User: The target is signal peptidase I from Prochlorococcus: MFKSFFDFILFFLGLRKTAIISGESMFPYLKEGDIVFFKKYKKNKSILKNRQIVIFNHPFKNKNLIKRINSVNQNNIEVIGDNIEFSEDSNKFGLINNEKIIGIVTSKLIIPKLKNFLIQKNRSTSLNPK

The starting binder is a nanobody: QVQLQESGGGLVQPGGSLRLSCAASGFTISERHMYWVRQAPEKGLEWVSTIMDGDGETYYKDSVKGRFTVSRDNAKNTLYLQMNSLKPEDAAQYYCATRLPGQGGKLYRGQGTQVTVSS

The predicted pose of the binder on its target:
């Protein structure tokens, strides 16, 4: 709760971005239509930790994905979806080079009335398309 | 070194209750997402409940919401599933599970404990 409130303030200060969740790979934590706040990943400044949620470029397609860090290596990360019934998703991409990382999720929006406002700002990124 | 051992299964009547336990060793259960999954004969694994690392937010499959409660005792490194108002469709082998780092997201589970609901 408090992280979402702080992130909403930081969004207005230009220090956070939003993304709209598409698909089921992060169920049950993130559901279709949820909005997350994230900060941009900055190489050499951002620290990656296990269990953080990251947004990154798909290694083979022109789209962005959202997954949880399962392990961190020196120059790459292992990512997984939270949805354990959707097991093939985590095995298709292999390790993700840190340079593919767009952002680190800081909270999910828990105030539904603000959802329409954030969608109209058109700053959201479609994640996990079909 | 990592081990998960489920217990507490048995035979109950419809409407009855059971409390499952999962003793963990080789890791600290509060530091990873923990899951309850189940498998009925000739069916695949079905997600039942999640308790997240850290603050311990809980999530449930719709069909068990309001009847099942996942919890953990960090001092005993033990996960629990309280199952109330049991129905015949809840009969299954129940497993606690987690994902281990560096395994491509493979779900690690124990041997399981059988829950049977007699009609």
């Amino acid at each position: 709760m408090f992280k979402s409130f702080f992130d909403f303030i930081l969004f207005f200060l230009g220090l956070r971005k939003t993304a709209i969740i598409s698909g089921e790979s992060m169920f049950p934590y993130l559901k279709e239509g949820d909005i997350v706040f994230f900060k941009k990943y900055k190489k050499n400044k951002s620290i990656l930790k296990n269990r953080q949620i990251v947004i990154f470029n798909h290694p083979f397609k022109n789209k962005n994905l959202i997954k949880r860090i399962n392990s961190v290596n020196q120059n790459n990360i292992e990512v997984i979806g939270d949805n354990i019934e959707f097991s093939e998703d985590s095995n298709k991409f292999g390790l993700i080079n840190n340079e593919k990382i767009i952002g680190i999720v800081t909270s999910k929006l828990i105030i539904p009335k603000l959802k329409n406002f954030l969608i109209q700002k058109n700053r959201s990124t479609s994640l996990n398309p079909k | 070194q990592v081990q998960l051992q489920e217990s507490g299964g048995g035979l109950v009547q419809p409407g009855g209750s059971l409390r499952l336990s999962c003793a963990a060793s080789g890791f600290t259960i509060s530091e990873r997402h923990m899951y309850w999954v189940r498998q009925a004969p000739e069916k695949g694994l079905e997600w039942v409940s999640t308790i997240m690392d850290g603050d311990g937010e809980t999530y449930y499959k719709d069909s068990v919401k309001g009847r099942f409660t996942v919890s953990r005792d960090n001092a005993k490194n033990t996960l629990y599933l309280q199952m109330n108002s049991l129905k015949p469709e809840d009969a299954a082998q129940y497993y606690c599970a987690t994902r281990l780092p560096g395994q491509g997201g493979k779900l690690y589970r124990g041997q399981g404990t059988q829950v049977t609901v007699s009609s």

Where do they meet?

Advisor: Numbering runs sequentially along each chain. The binder's CDR1 reaches target Arg68, Asn70 and Ile84, while CDR2 covers target Pro28, Tyr29 and Arg51, assisted by framework Trp47. CDR3 lies along target Glu78, Ile80 and Ile84. All structures here, and all gains, losses and unchanged results, are computed rather than measured.

User: Call the best design so far the parent. What happens on changing binder aspartate 53 to leucine and arginine 99 to valine?

Advisor: Asp53 forms a salt bridge with target Arg51; Arg99 touches target Ile80 and Ile84 and hydrogen-bonds to the Gly81 backbone. The mutant ranks far lower, with no reliable pose. Losing both polar links may contribute.

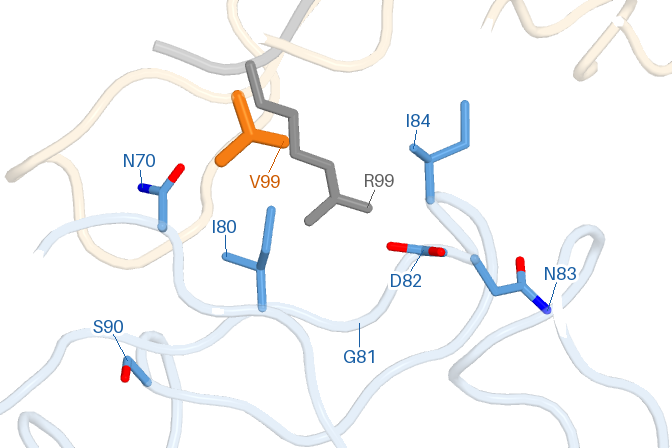
Arginine 99 to valine near target Ile80, Gly81 and Ile84, with the old side chain gray, the new orange and target residues blue. Here and below, any dashes link polar atoms that lie close in one sampled model; the discussion ignores those that don't recur across predictions.

User: And methionine 52 to valine?

Advisor: Met52, in CDR2, rests against target Tyr29. The predicted effect is negative. Valine hardly reaches that ring, and new hydrogen bonds from binder His33 and Tyr35 to target Asp82 apparently cannot compensate.

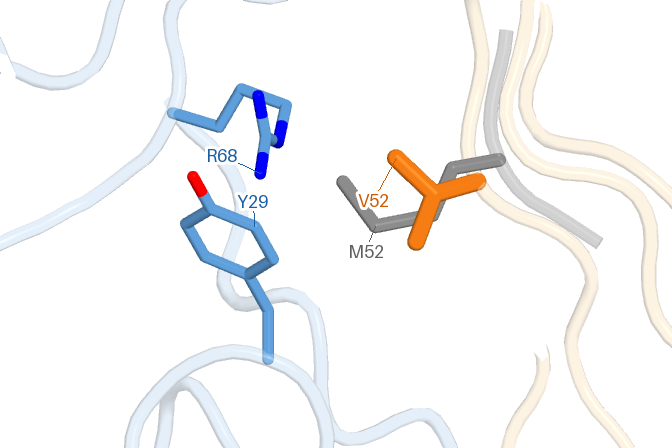
Methionine 52 to valine beside target Tyr29 and Arg68.

User: Tyrosine 59 to methionine, with glycine 104 to serine?

Advisor: Tyr59 covers target Pro28 and Tyr29, and Gly104's backbone bonds to target Glu78. The pair is computed to be strongly unfavorable. The binder's placement is uncertain, so contacts cannot explain why.

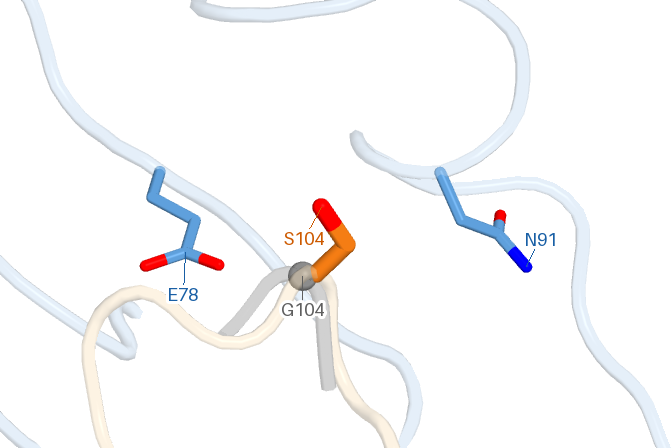
Glycine 104 to serine near target Glu78 and Asn91.

User: What about tyrosine 35 to threonine and tyrosine 59 to valine?

Advisor: Tyr35 meets target Ile84, and Tyr59 meets target Pro28 and Tyr29. This mutant ranks far below the parent and lacks a dependable pose. Short branched side chains may leave gaps where the rings sit.

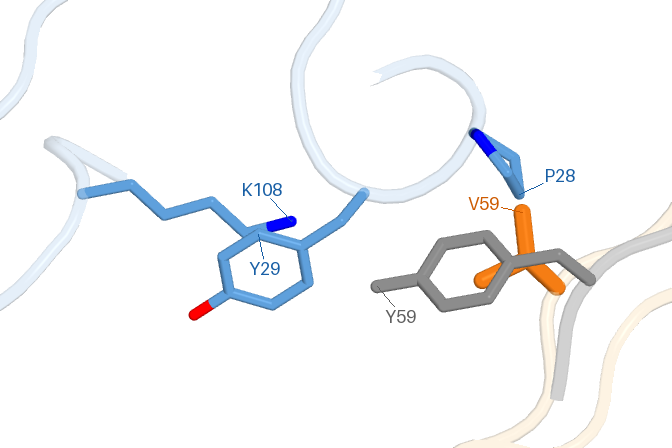
Tyrosine 59 to valine beside target Pro28 and Tyr29.

User: Tyrosine 35 to valine, methionine 52 to aspartate and glycine 104 to leucine?

Advisor: The originals contact target Ile84, Tyr29 and Glu78, respectively. The predicted effect is strongly negative, with no trustworthy arrangement. Lost packing or reduced loop flexibility could be responsible.

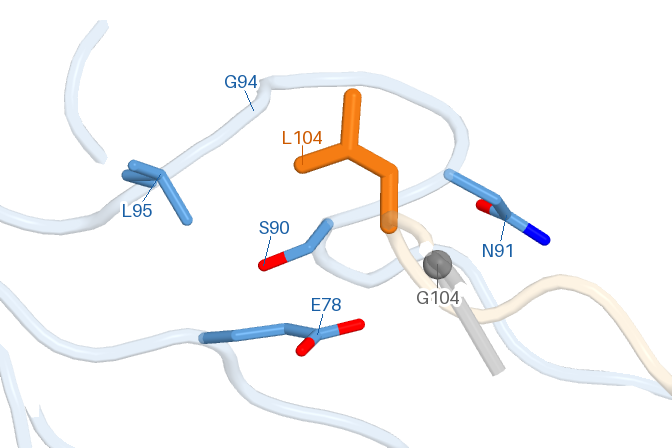
Glycine 104 to leucine near target Glu78, Asn91 and Leu95.

User: Histidine 33 to arginine, plus tyrosine 59 to isoleucine?

Advisor: His33 hydrogen-bonds to target Arg68, while Tyr59 lies over target Pro28 and Tyr29. The mutant ranks much lower, and its docking is unresolved. A positive charge near Arg68 is one plausible cost, the missing ring another.

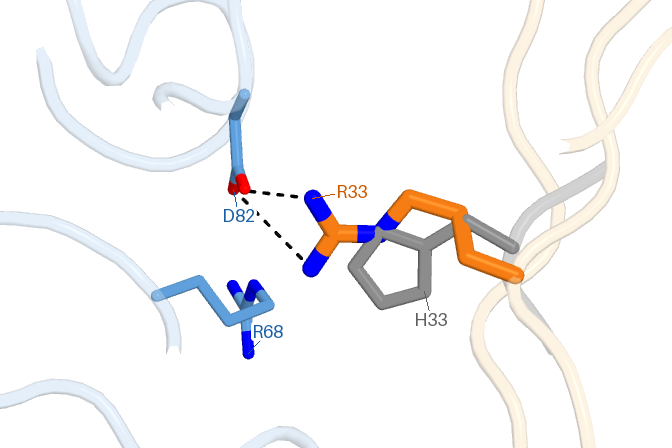
Histidine 33 to arginine near target Arg68 and Asp82.

User: How does tyrosine 35 to serine fare alone?

Advisor: This CDR1 tyrosine leans on target Ile84. The modelled interface deteriorates. Serine still touches Ile84, but binder Trp47 no longer does, and binder Arg99 loses its bond to target Gly81. The ring may support its neighbors.

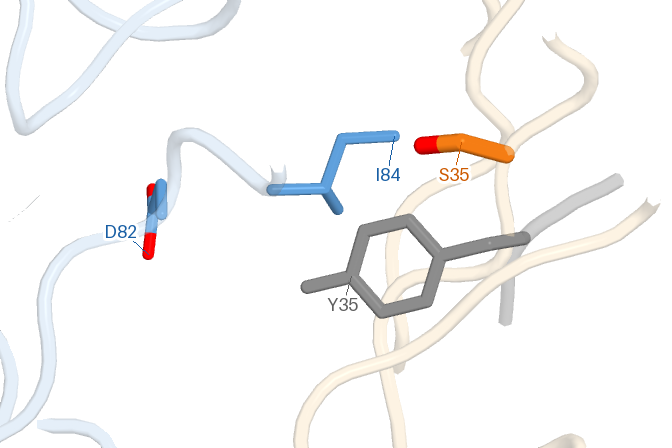
Tyrosine 35 to serine beside target Asp82 and Ile84.

User: Histidine 33 to tyrosine and proline 101 to serine?

Advisor: His33 engages target Arg68, whereas Pro101 only grazes target Asn70, Ser71 and Glu78. The combination is computed to be very unfavorable. No credible pose emerges to show which substitution matters.

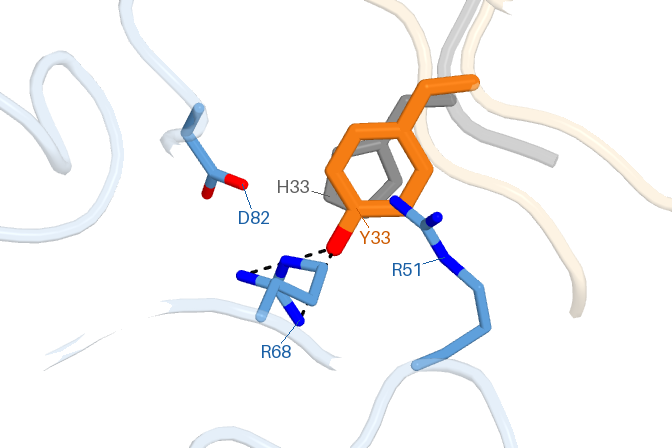
Histidine 33 to tyrosine near target Arg51, Arg68 and Asp82.

User: Threonine 50 to glutamate?

Advisor: Thr50, in CDR2, scarcely reaches target Pro28. The mutant ranks lower. Glutamate makes fuller contact there, but binder His33 loses its hydrogen bond to target Arg68. A carboxylate probably suits the nonpolar proline poorly.

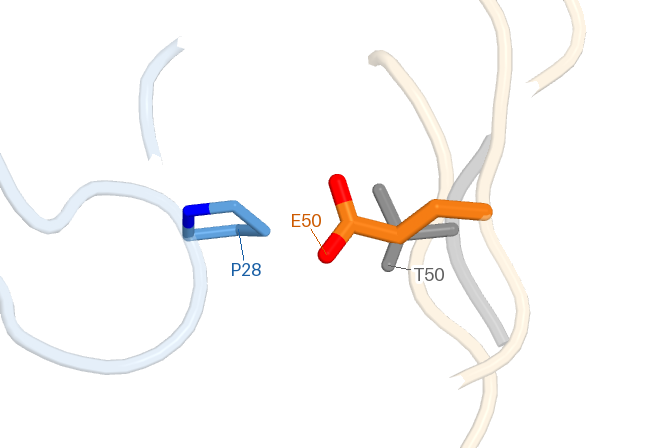
Threonine 50 to glutamate beside target Pro28.

User: Aspartate 53 to proline, with glycine 105 to aspartate?

Advisor: Asp53 pairs with target Arg51, and Gly105 brushes target Asn70, Glu78 and Ile80. The predicted effect is positive, making this the parent. Pro53 rests against Arg51 without the salt bridge, while Asp105 hydrogen-bonds to target Asn91 despite the like charge of target Asp89 nearby. Either that bond or a stiffer CDR2 could help.

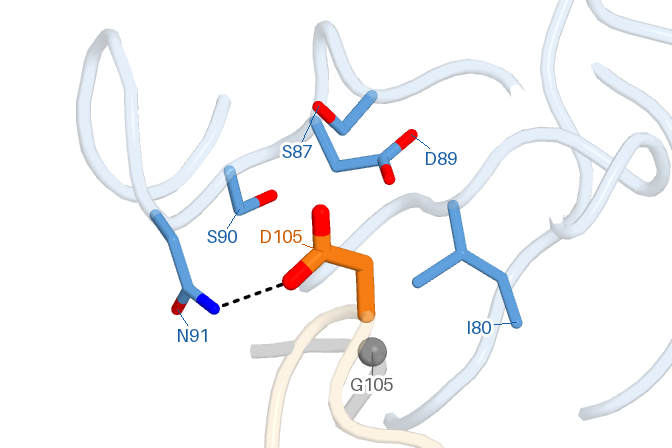
Glycine 105 to aspartate near target Asp89, Ser90 and Asn91.

User: On that parent, arginine 99 to glutamine?

Advisor: Arg99 spans target Ile80 and Ile84 and bonds to the Gly81 backbone. The substitution is computed to be unfavorable. Glutamine keeps only the Ile80 contact, suggesting that a shorter, neutral side chain serves this target loop less well.

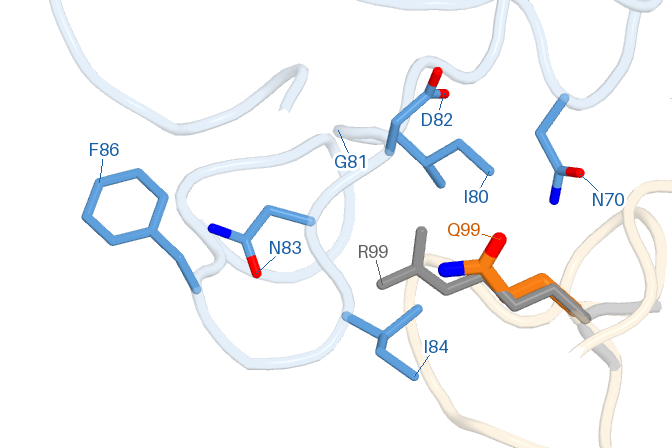
Arginine 99 to glutamine near target Ile80, Gly81 and Ile84.

User: Leucine 107 to tyrosine?

Advisor: Leu107, in CDR3, sits against target Ile84. The modelled interface deteriorates. Tyrosine keeps that contact and bonds to the backbone of target Asn83 and Ile84, but binder Arg99 loses touch with Ile84. The larger ring may crowd its neighbor.

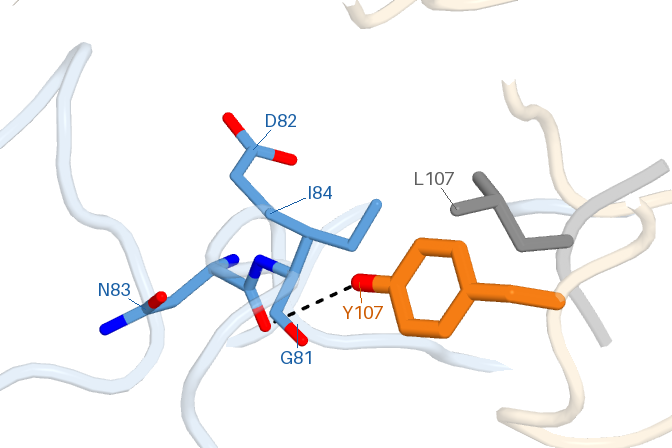
Leucine 107 to tyrosine beside target Asn83 and Ile84.

User: Histidine 33 to isoleucine, tyrosine 59 to tryptophan and leucine 100 to aspartate?

Advisor: His33 bonds to target Arg68, Tyr59 covers target Pro28 and Tyr29, and Leu100's backbone bonds to target Asn70. Together the substitutions rank lower. Each keeps its partners, although isoleucine cannot hydrogen-bond to Arg68. That loss may matter, but it is not isolated here.

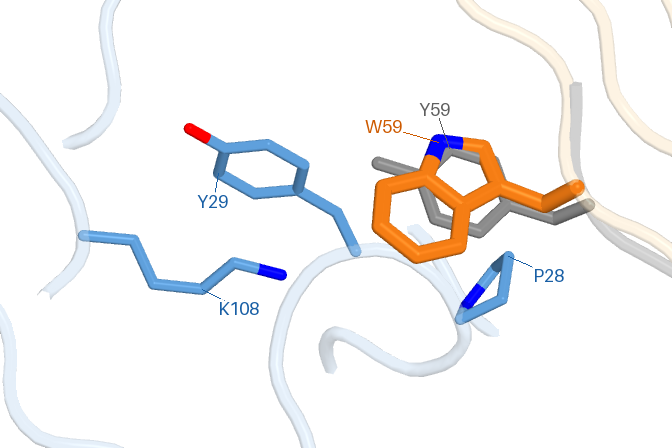
Tyrosine 59 to tryptophan beside target Pro28 and Tyr29.

User: Arginine 99 to lysine?

Advisor: Arg99 contacts target Ile80, Gly81 and Ile84. The modelled interface improves, and lysine is carried forward. It touches Ile80 and bonds to the backbones of target Gly81 and Asn83. Binder His33 and Tyr35 gain bonds to target Asp82, while binder Trp47 releases target Glu85. A compact positive tip probably fits these backbone carbonyls better than arginine's broad one or glutamine's neutral amide.

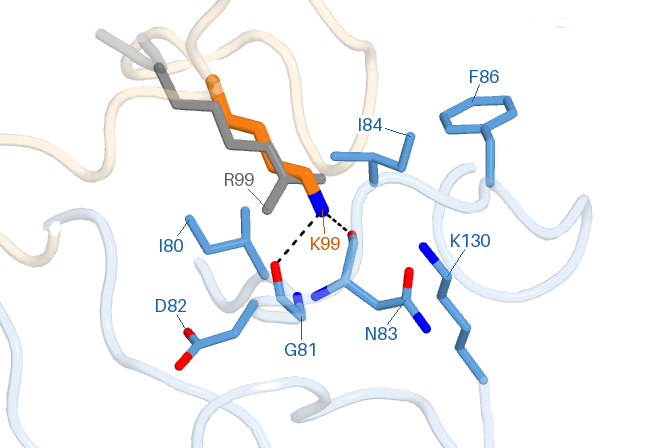
Arginine 99 to lysine near target Ile80, Gly81 and Asn83.

User: Tyrosine 35 to histidine, methionine 52 to tryptophan and aspartate 105 to tyrosine?

Advisor: In this parent, Tyr35 contacts target Asp82 and Ile84, and Met52 meets target Tyr29. Asp105 forms a salt bridge with target Lys67 and bonds to target Gly81 and Ser90. The predicted effect is sharply negative, leaving the pose undetermined. Added bulk or lost polar contacts might explain it.

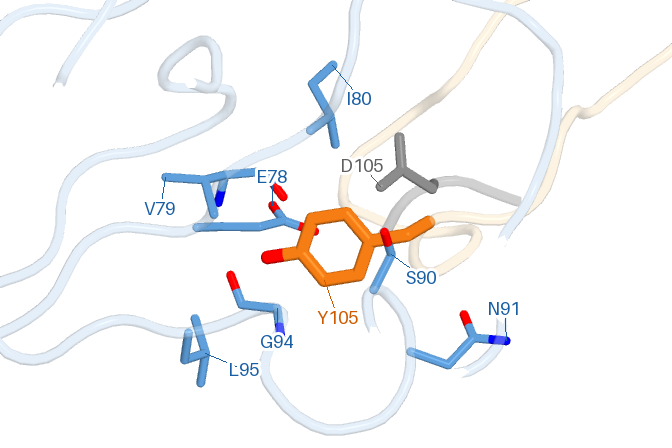
Aspartate 105 to tyrosine, laid onto the parent's pose, near target Ile80, Ser90 and Asn91.

User: Leucine 100 to glutamine, proline 101 to leucine and glycine 102 to tyrosine?

Advisor: In CDR3, Leu100 and Gly102 make backbone bonds to target Asn70 and Glu78, respectively, and Pro101 skims both. This mutant ranks far higher and becomes the parent.

The pose shifts. Leu101 nestles among target Glu78, Ile80, Ser90 and Asn91. Tyr102 lies against Glu78 and Ser90, bonding to Glu78 and, through its backbone, to Asn91, which Gln100 only grazes. Binder Arg32 and His33 lose their bonds to target Asn70 and Arg68. The new side-chain packing probably outweighs these losses, though no single substitution can be credited.

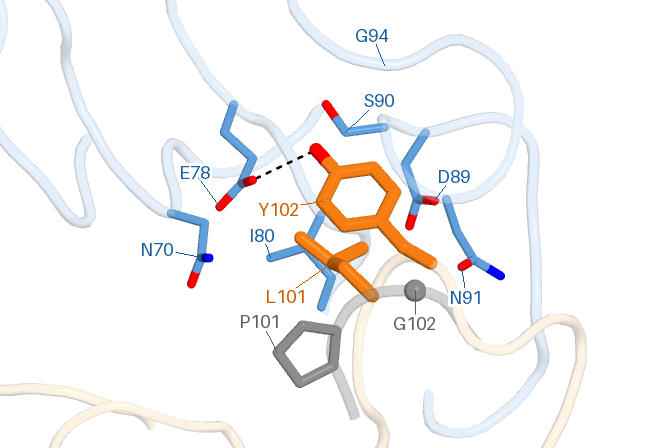
Proline 101 to leucine and glycine 102 to tyrosine near target Glu78, Ile80 and Asn91, with the old binder laid onto the new pose.

User: Leucine 101 to phenylalanine, tyrosine 102 to phenylalanine and glycine 104 to arginine?

Advisor: Leu101 and Tyr102 hold the contacts just described, and Gly104's backbone now bonds to target Asn91. The modelled interface deteriorates greatly. Phe101 meets target Asn70 and Ile80, Phe102 meets target Glu78 and Leu95, and Arg104 hardly reaches Asn91. Losing the hydrogen bonds to Glu78 and Asn91 is a likely cause.

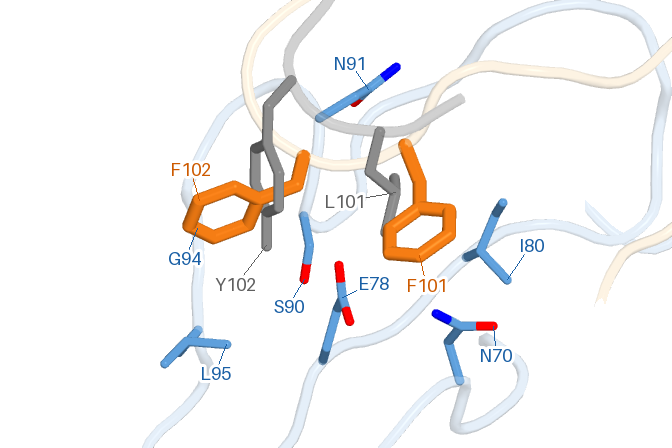
Leucine 101 and tyrosine 102, each to phenylalanine, near target Glu78, Ile80, Asn91 and Leu95.

User: Which design ranks highest overall?

Advisor: The one carrying Pro53, Lys99, Gln100, Leu101, Tyr102 and Asp105. It ranks far above the start and has a confidently predicted interface: QVQLQESGGGLVQPGGSLRLSCAASGFTISERHMYWVRQAPEKGLEWVSTIMPGDGETYYKDSVKGRFTVSRDNAKNTLYLQMNSLKPEDAAQYYCATKQLYQGDKLYRGQGTQVTVSS

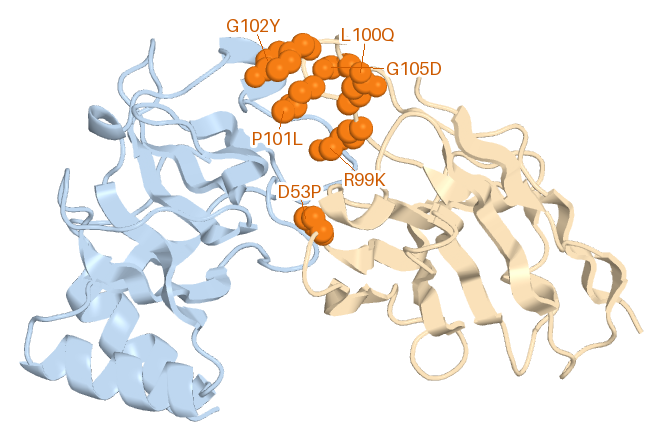
The final complex, with the target pale blue, the binder pale orange and side chains that differ from the start as orange spheres.

User: What does this target want from a binder?

Advisor: The predictions favor lysine at binder position 99, facing the backbone of target Gly81 and Asn83. As a group with Gln100, they favor aliphatic Leu101 near target Ile80 and hydroxyl-bearing Tyr102 at target Glu78. Pro53 and Asp105 are favored as a pair, ending against target Arg51 and in a salt bridge with target Lys92, respectively.

They also favor keeping binder Tyr35 and Leu107 against target Ile84, and His33 bonded to target Asp82. Aromatic Trp47 and Tyr59, with flexible Met52, supply the binder's packing around target Pro28.

Single substitutions argue against serine at binder position 35, glutamate at 50, valine at 52, glutamine at 99 and tyrosine at 107, even though each adds contacts somewhere. Replacing binder His33, Tyr59 or Gly104 also looks risky, although that evidence comes only from combined substitutions.